This site on the chloroplast 30S ribosomal protein S16 of green plants posed a problem of mixed chemistry. Arginines and lysines surrounded exposed leucines, tyrosines and prolines, so a binder had to cover nonpolar surface without stranding charges away from water. All structures and binding effects here came from computation, and none was measured.

Target: MGMVRIRLARFGRKNLPFYRIFVADSRSPRDGKHLEVVGHYNPLPGKDGMKRIGVNSDRIKYWLSVGAQPSDTVRRLLNKAGILPAPPVPHMPKKGPNP

Starting design: SKEQEEEMARKIPEYTEMNEEELEIAIARLIRAIDRHFDMLKEPGLSDKEDMRIDDNITLLVILLMYANDFLDEKKAASQ

In silico complex, binder last:
């Protein structure tokens, strides 16, 4: 009876990093099999000014409703995406509503 | 953790003072550090404590990366 977690994984090539947000059983290896990919974070400049964070909010909300636990990293990504409330961050130099 | 919050409080204001070139260098260093930590997670025989320590470090580094990228994106948008 493993706990379901929402984690970040590193994808992409050596000089072209790309992070995916995925759902997995807590006993699975981090680079092993996952249940579902539910988002991404692009750490490099996106084309056409696209957002760095993309999430499937419906799927994330489903997994949260069944008890999935996001890692601290994912929790902050979901906050930036407007799905979860902000954890406190000292001295934020820029504030603004997150669309 | 408390140490992570203190490190963020120290590093994030530094990013606000950097120009685009300095931010790009900081971002590249963060990405390399993150890659090294993900590689460390692949080593067999990690204890639960070491796994948690490495994961905590990845969390800090990704958070710093997100802020540095936000500032870089702001500076690039302002120059257009």

The 80-residue minibinder met the target mainly through its second and third helices. Each mutant was compared with the parent, the best design up to that point. Mutations always refer to the binder.

## Mutant 1

In M66->I/F71->W, the helix 3 methionine had rested against target Y41, R76 and L77, while F71 had no stable partner. The mutant ranked about level with the parent, which was retained. I66 kept Y41 and L77 and traded R76 for K80, and W71 found no partner. The patch apparently accepted either nonpolar side chain at 66.

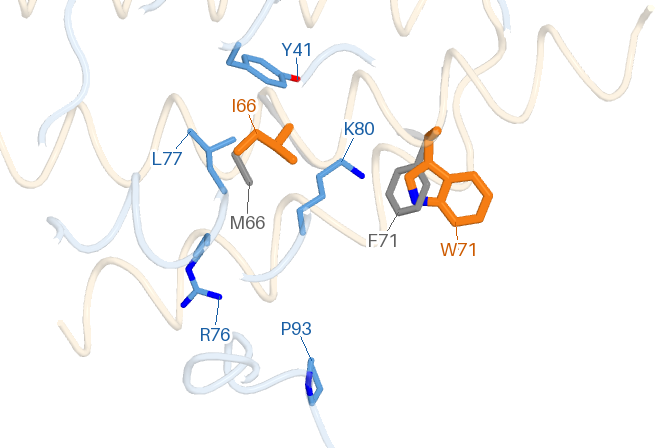
M66->I/F71->W near target Y41, R76, L77 and K80, with old side chains gray, new ones orange and target residues blue. These views use one predicted model apiece and draw its polar contacts as dashes; the description keeps to bonds found in a majority of the models.

## Mutant 2

E5->N changed a helix 1 glutamate that grazed target P90. Predicted binding was essentially unchanged, and the parent stayed. N5 made no lasting contact, and binder D55 stopped packing against target R30. The glutamate probably contributed little in this pose.

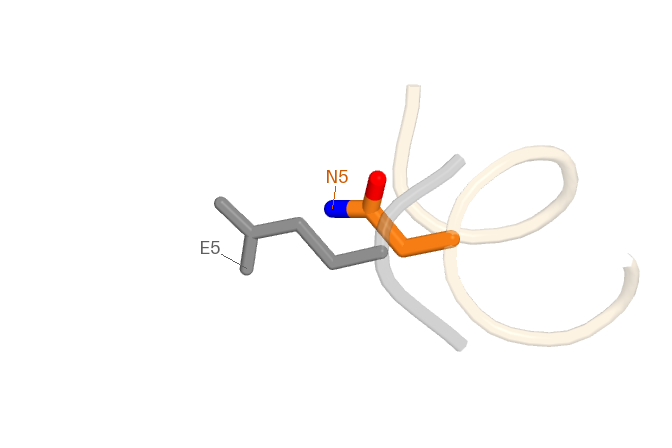
E5->N, with no target residue near enough to draw.

## Mutant 3

T16->K/M40->K replaced residues in helices 1 and 2 that made no steady contact with the target. The ranking hardly moved, and neither mutation was kept. Both lysines stayed off the interface, which likely explains the tolerance, although binder T59 lost its packing on target T73.

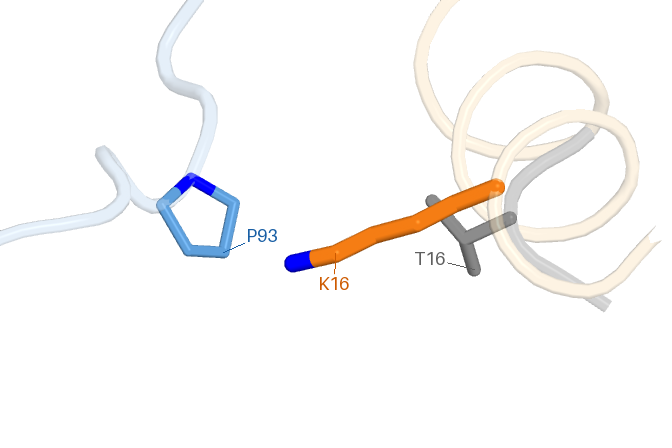
T16->K, with target P93.

## Mutant 4

I31->K/F38->K altered two helix 2 residues: I31 lay against target P17, and F38 against R10 and Y19. The pair was predicted to impair binding severely and was dropped. No reliable pose emerged. Putting positive charges in place of nonpolar contacts near an arginine was a plausible cause, though the two effects could not be separated.

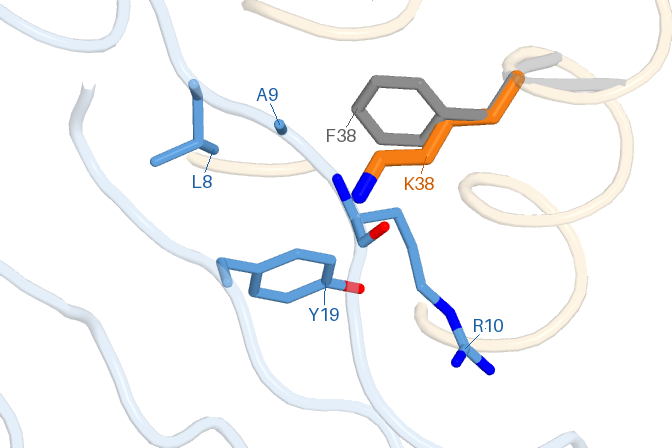
F38->K laid onto the parent's pose, with target L8, A9, R10 and Y19.

## Mutant 5

E74->W exchanged a helix 3 glutamate that lacked a regular target partner. This mutant ranked alongside the parent and did not replace it. The tryptophan reached target K95, G96 and P97, but contact with this probably flexible tail seemed to add little.

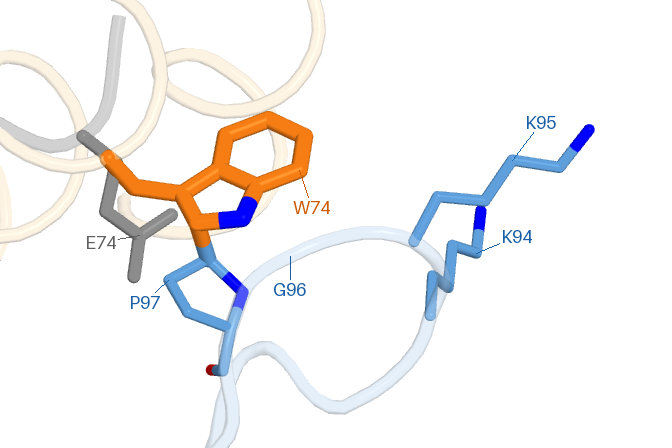
E74->W beside target K94, K95, G96 and P97.

## Mutant 6

Q4->N/I63->T paired a helix 1 position that had no consistent contact with a helix 3 isoleucine lying on target R76. It ranked higher and became the parent. T63 still met R76, N4 remained free, and binder F38 gained contact with target L8. These small differences did not clearly explain the gain or assign it to either mutation.

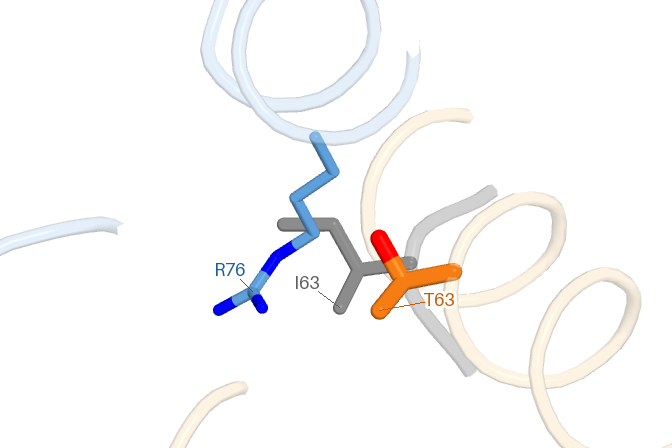
I63->T next to target R76.

## Mutant 7

D55->A changed a helix 3 aspartate that, in this parent, only brushed target R7. The mutation was predicted to impair binding and was set aside. Alanine barely reached target R30. Losing a negative charge near two arginines may have mattered in this parent, even without a salt bridge.

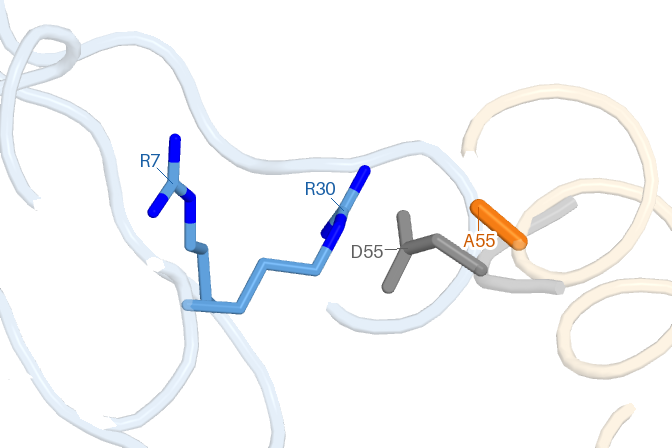
D55->A with target R7 and R30.

## Mutant 8

N69->P replaced a helix 3 asparagine that hydrogen-bonded to target Y41 and the backbone of P43, and leaned on R52. The mutant ranked lower, so N69 stayed. Proline only skimmed P43 and R52, and the pose shifted, with the backbone of binder L65 now bonding to Y41. Proline could not supply the amide's hydrogen bonds and probably strained the helix too.

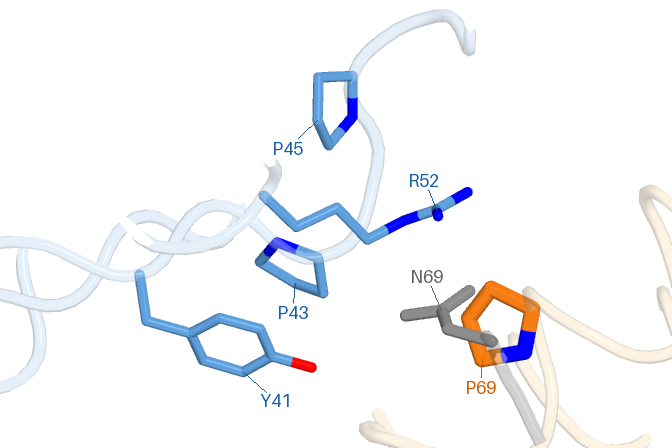
N69->P among target Y41, P43, P45 and R52.

## Mutant 9

I58->N concerned a helix 3 residue in slight contact with target T73. Predicted binding held about steady, leaving the parent in place. N58 had no lasting partner. Elsewhere, binder D73 gained packing on target R52, and binder F38 lost target L8. The isoleucine had apparently offered little to lose.

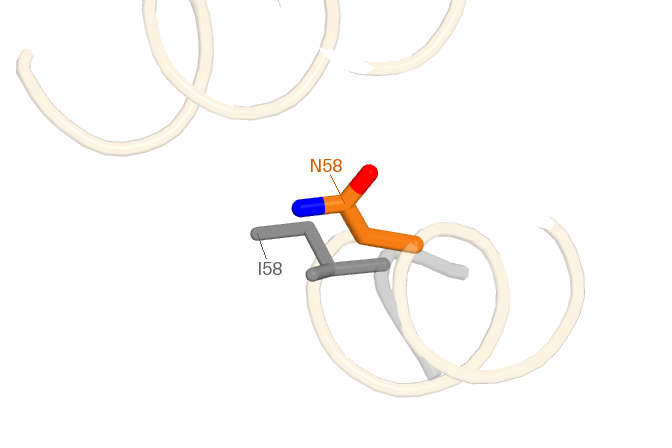
I58->N, with no target residue close enough to show.

## Mutant 10

D35->N/D73->N swapped acids for amides in helices 2 and 3, where they had formed salt bridges with target R10 and R52, respectively. The mutant ranked below the parent and was discarded. Its pose could not be modelled with confidence. Since asparagine keeps aspartate's size, at least one of the charges likely mattered.

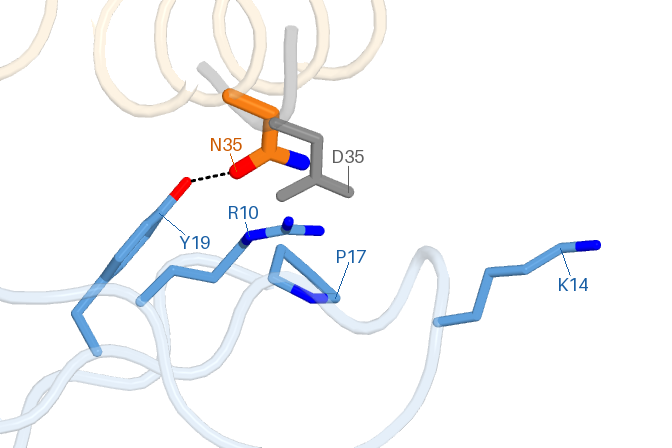
D35->N near target R10, K14, P17 and Y19.

## Mutant 11

I58->M returned to the isoleucine at the edge of target T73. It was predicted to improve binding and was carried forward. Methionine also touched T73 only lightly, so the contacts did not account for the gain.

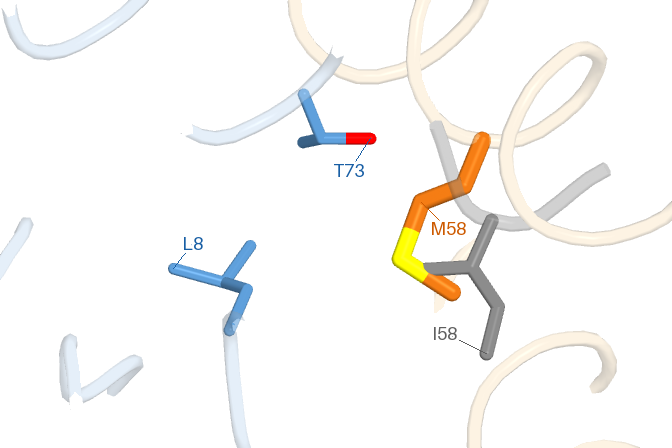
I58->M with target L8 and T73.

## Mutant 12

In D39->E/T63->L, the helix 2 aspartate had no steady partner, and the threonine now barely met target R76. The combination ranked higher and became the parent. E39 stayed unengaged, whereas L63 lay against target R76, L77 and K80. The pose shifted: binder E5 gained a salt bridge to R76 and D56 a hydrogen bond to S71, while binder I27 lost P45 and I31 lost P17 and L44. Leucine plausibly suited L77 and the nonpolar stems of the basic residues, although it was not tested alone.

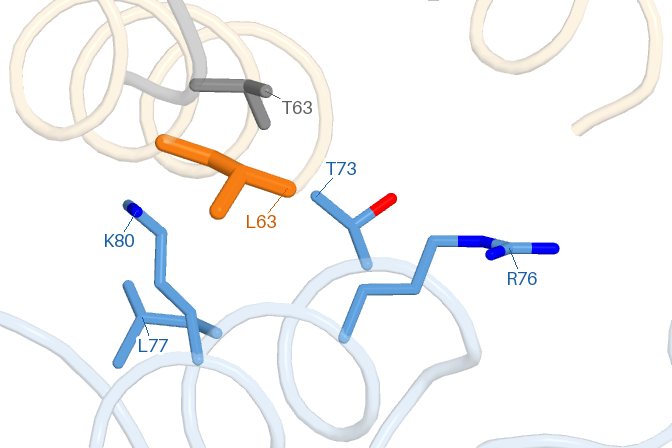
T63->L among target T73, R76, L77 and K80.

## Mutant 13

T59->N/N69->Y changed two helix 3 residues. T59 sat against target L8, T73 and V74, and N69 bonded to Y41 and P43 beside R52. Predicted binding fell sharply, and the parent was kept. In a shifted pose, N59 made only a backbone hydrogen bond to T73, and Y69 lay on P45. Helix 1 gained bonds to target D72 but lost its hold on R76. Lost packing at 59 and lost hydrogen bonds at 69 could both have contributed.

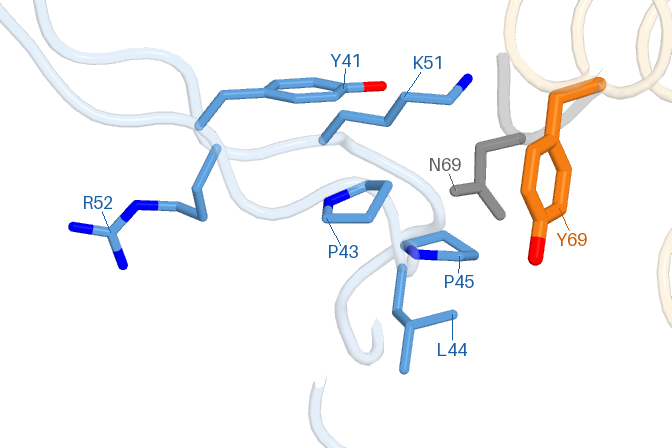
N69->Y near target Y41, P43, P45 and R52.

## Mutant 14

L63->S/M66->Q replaced helix 3 neighbours that shared target L77 and K80, with L63 also covering R76 and M66 covering Y41. The mutant ranked far lower and went no further. S63 hydrogen-bonded to R76, but Q66 only grazed Y41, I53, L77 and K80. The pose moved, costing binder E5 and D56 their bonds to target R76 and S71. Polar threonine had been acceptable at 63 alongside M66, so stripping nonpolar cover from both positions was the likelier problem.

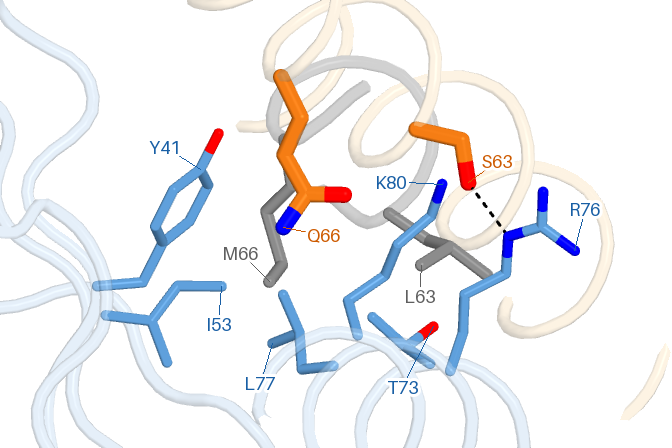
L63->S/M66->Q facing target Y41, I53, R76, L77 and K80.

## Mutant 15

E5->D/D55->A changed two acids, which in this parent formed salt bridges with target R76 and R30, respectively. Together the mutations were predicted to improve binding, and both were adopted. D5 kept the R76 bridge and added P90, while A55 just reached R7. Binder K2, I31 and M58 gained target P90, P17 and A9, respectively, and F38 lost L8 and Y19. D55->A alone had ranked lower in an earlier parent, so either D5 compensated or the intervening changes had made that charge dispensable.

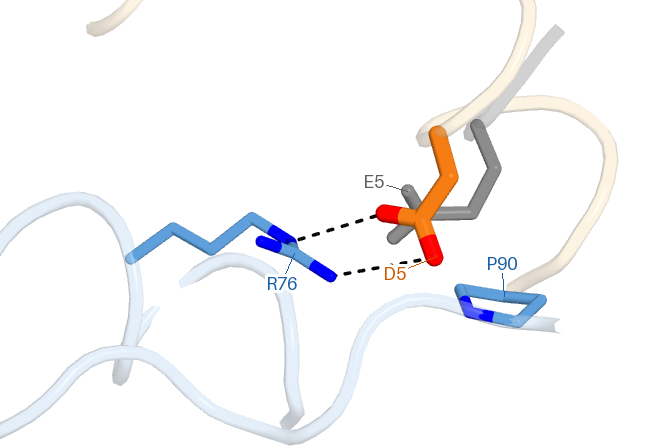
E5->D with target R76 and P90.

## Mutant 16

M52->E/A55->I altered helix 3 where methionine lay on target R5 and alanine lightly touched R7. It was predicted to impair binding greatly and was not kept. The binder took a different pose, with E52 forming a salt bridge to R7 and I55 meeting L8. Added bulk at 55 or new charge at 52 may have displaced the helix, and the new contacts apparently did not compensate.

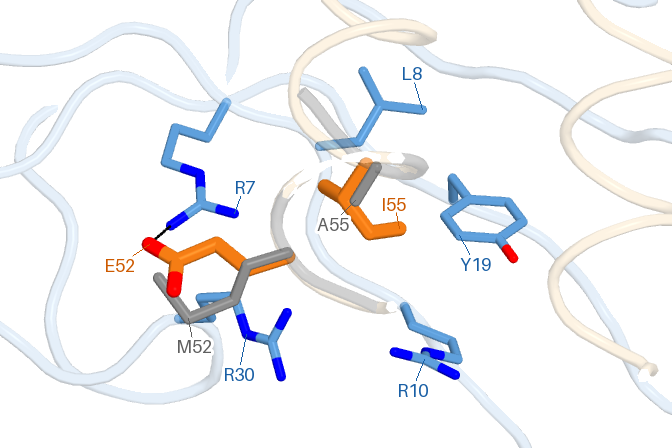
M52->E/A55->I with target R7, L8, R10, Y19 and R30, the parent laid onto the new pose.

## The final design

Mutant 15 was the best overall, carrying Q4->N/E5->D/D39->E/D55->A/I58->M/T63->L. It ranked far above the start, and its interface was predicted with confidence.

Final sequence: SKENDEEMARKIPEYTEMNEEELEIAIARLIRAIDRHFEMLKEPGLSDKEDMRIADNMTLLVLLLMYANDFLDEKKAASQ

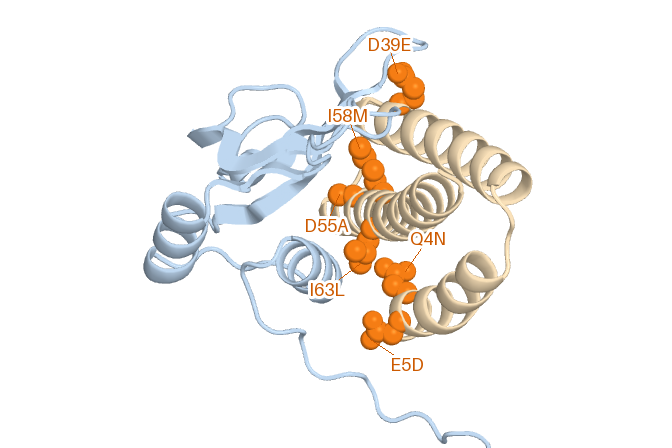
The final complex, with the target pale blue, the binder pale orange and side chains that differ from the start as orange spheres.

## What the target wanted

The predictions favored nonpolar cover along binder helix 3: methionine at 58 near target L8 and A9, leucine at 63 across R76, L77 and K80, and methionine or isoleucine at 66 against Y41 and L77. On helix 2, they favored keeping I31 on target P17 and F38 on A9 and R10. Compact polar residues suited two sites, with binder T59 fitted against target L8, T73 and V74, and N69 bonded to Y41 and the P43 backbone.

Acids around this core met the target's positive charges: binder D5 paired with R76, D35 with R10, D51 with R7 and R30, D70 with K80, and D73 with R52. The pairings of D51 and D70 were never tested by mutation, and the value of D55 depended on context.

The predictions argued against lysines at both 31 and 38, neutralizing both 35 and 73, making both 63 and 66 polar, and proline at 69. They also disfavored the combinations T59->N/N69->Y and M52->E/A55->I. A new salt bridge or extra contact was not enough in itself, least of all when established contacts were lost along the way.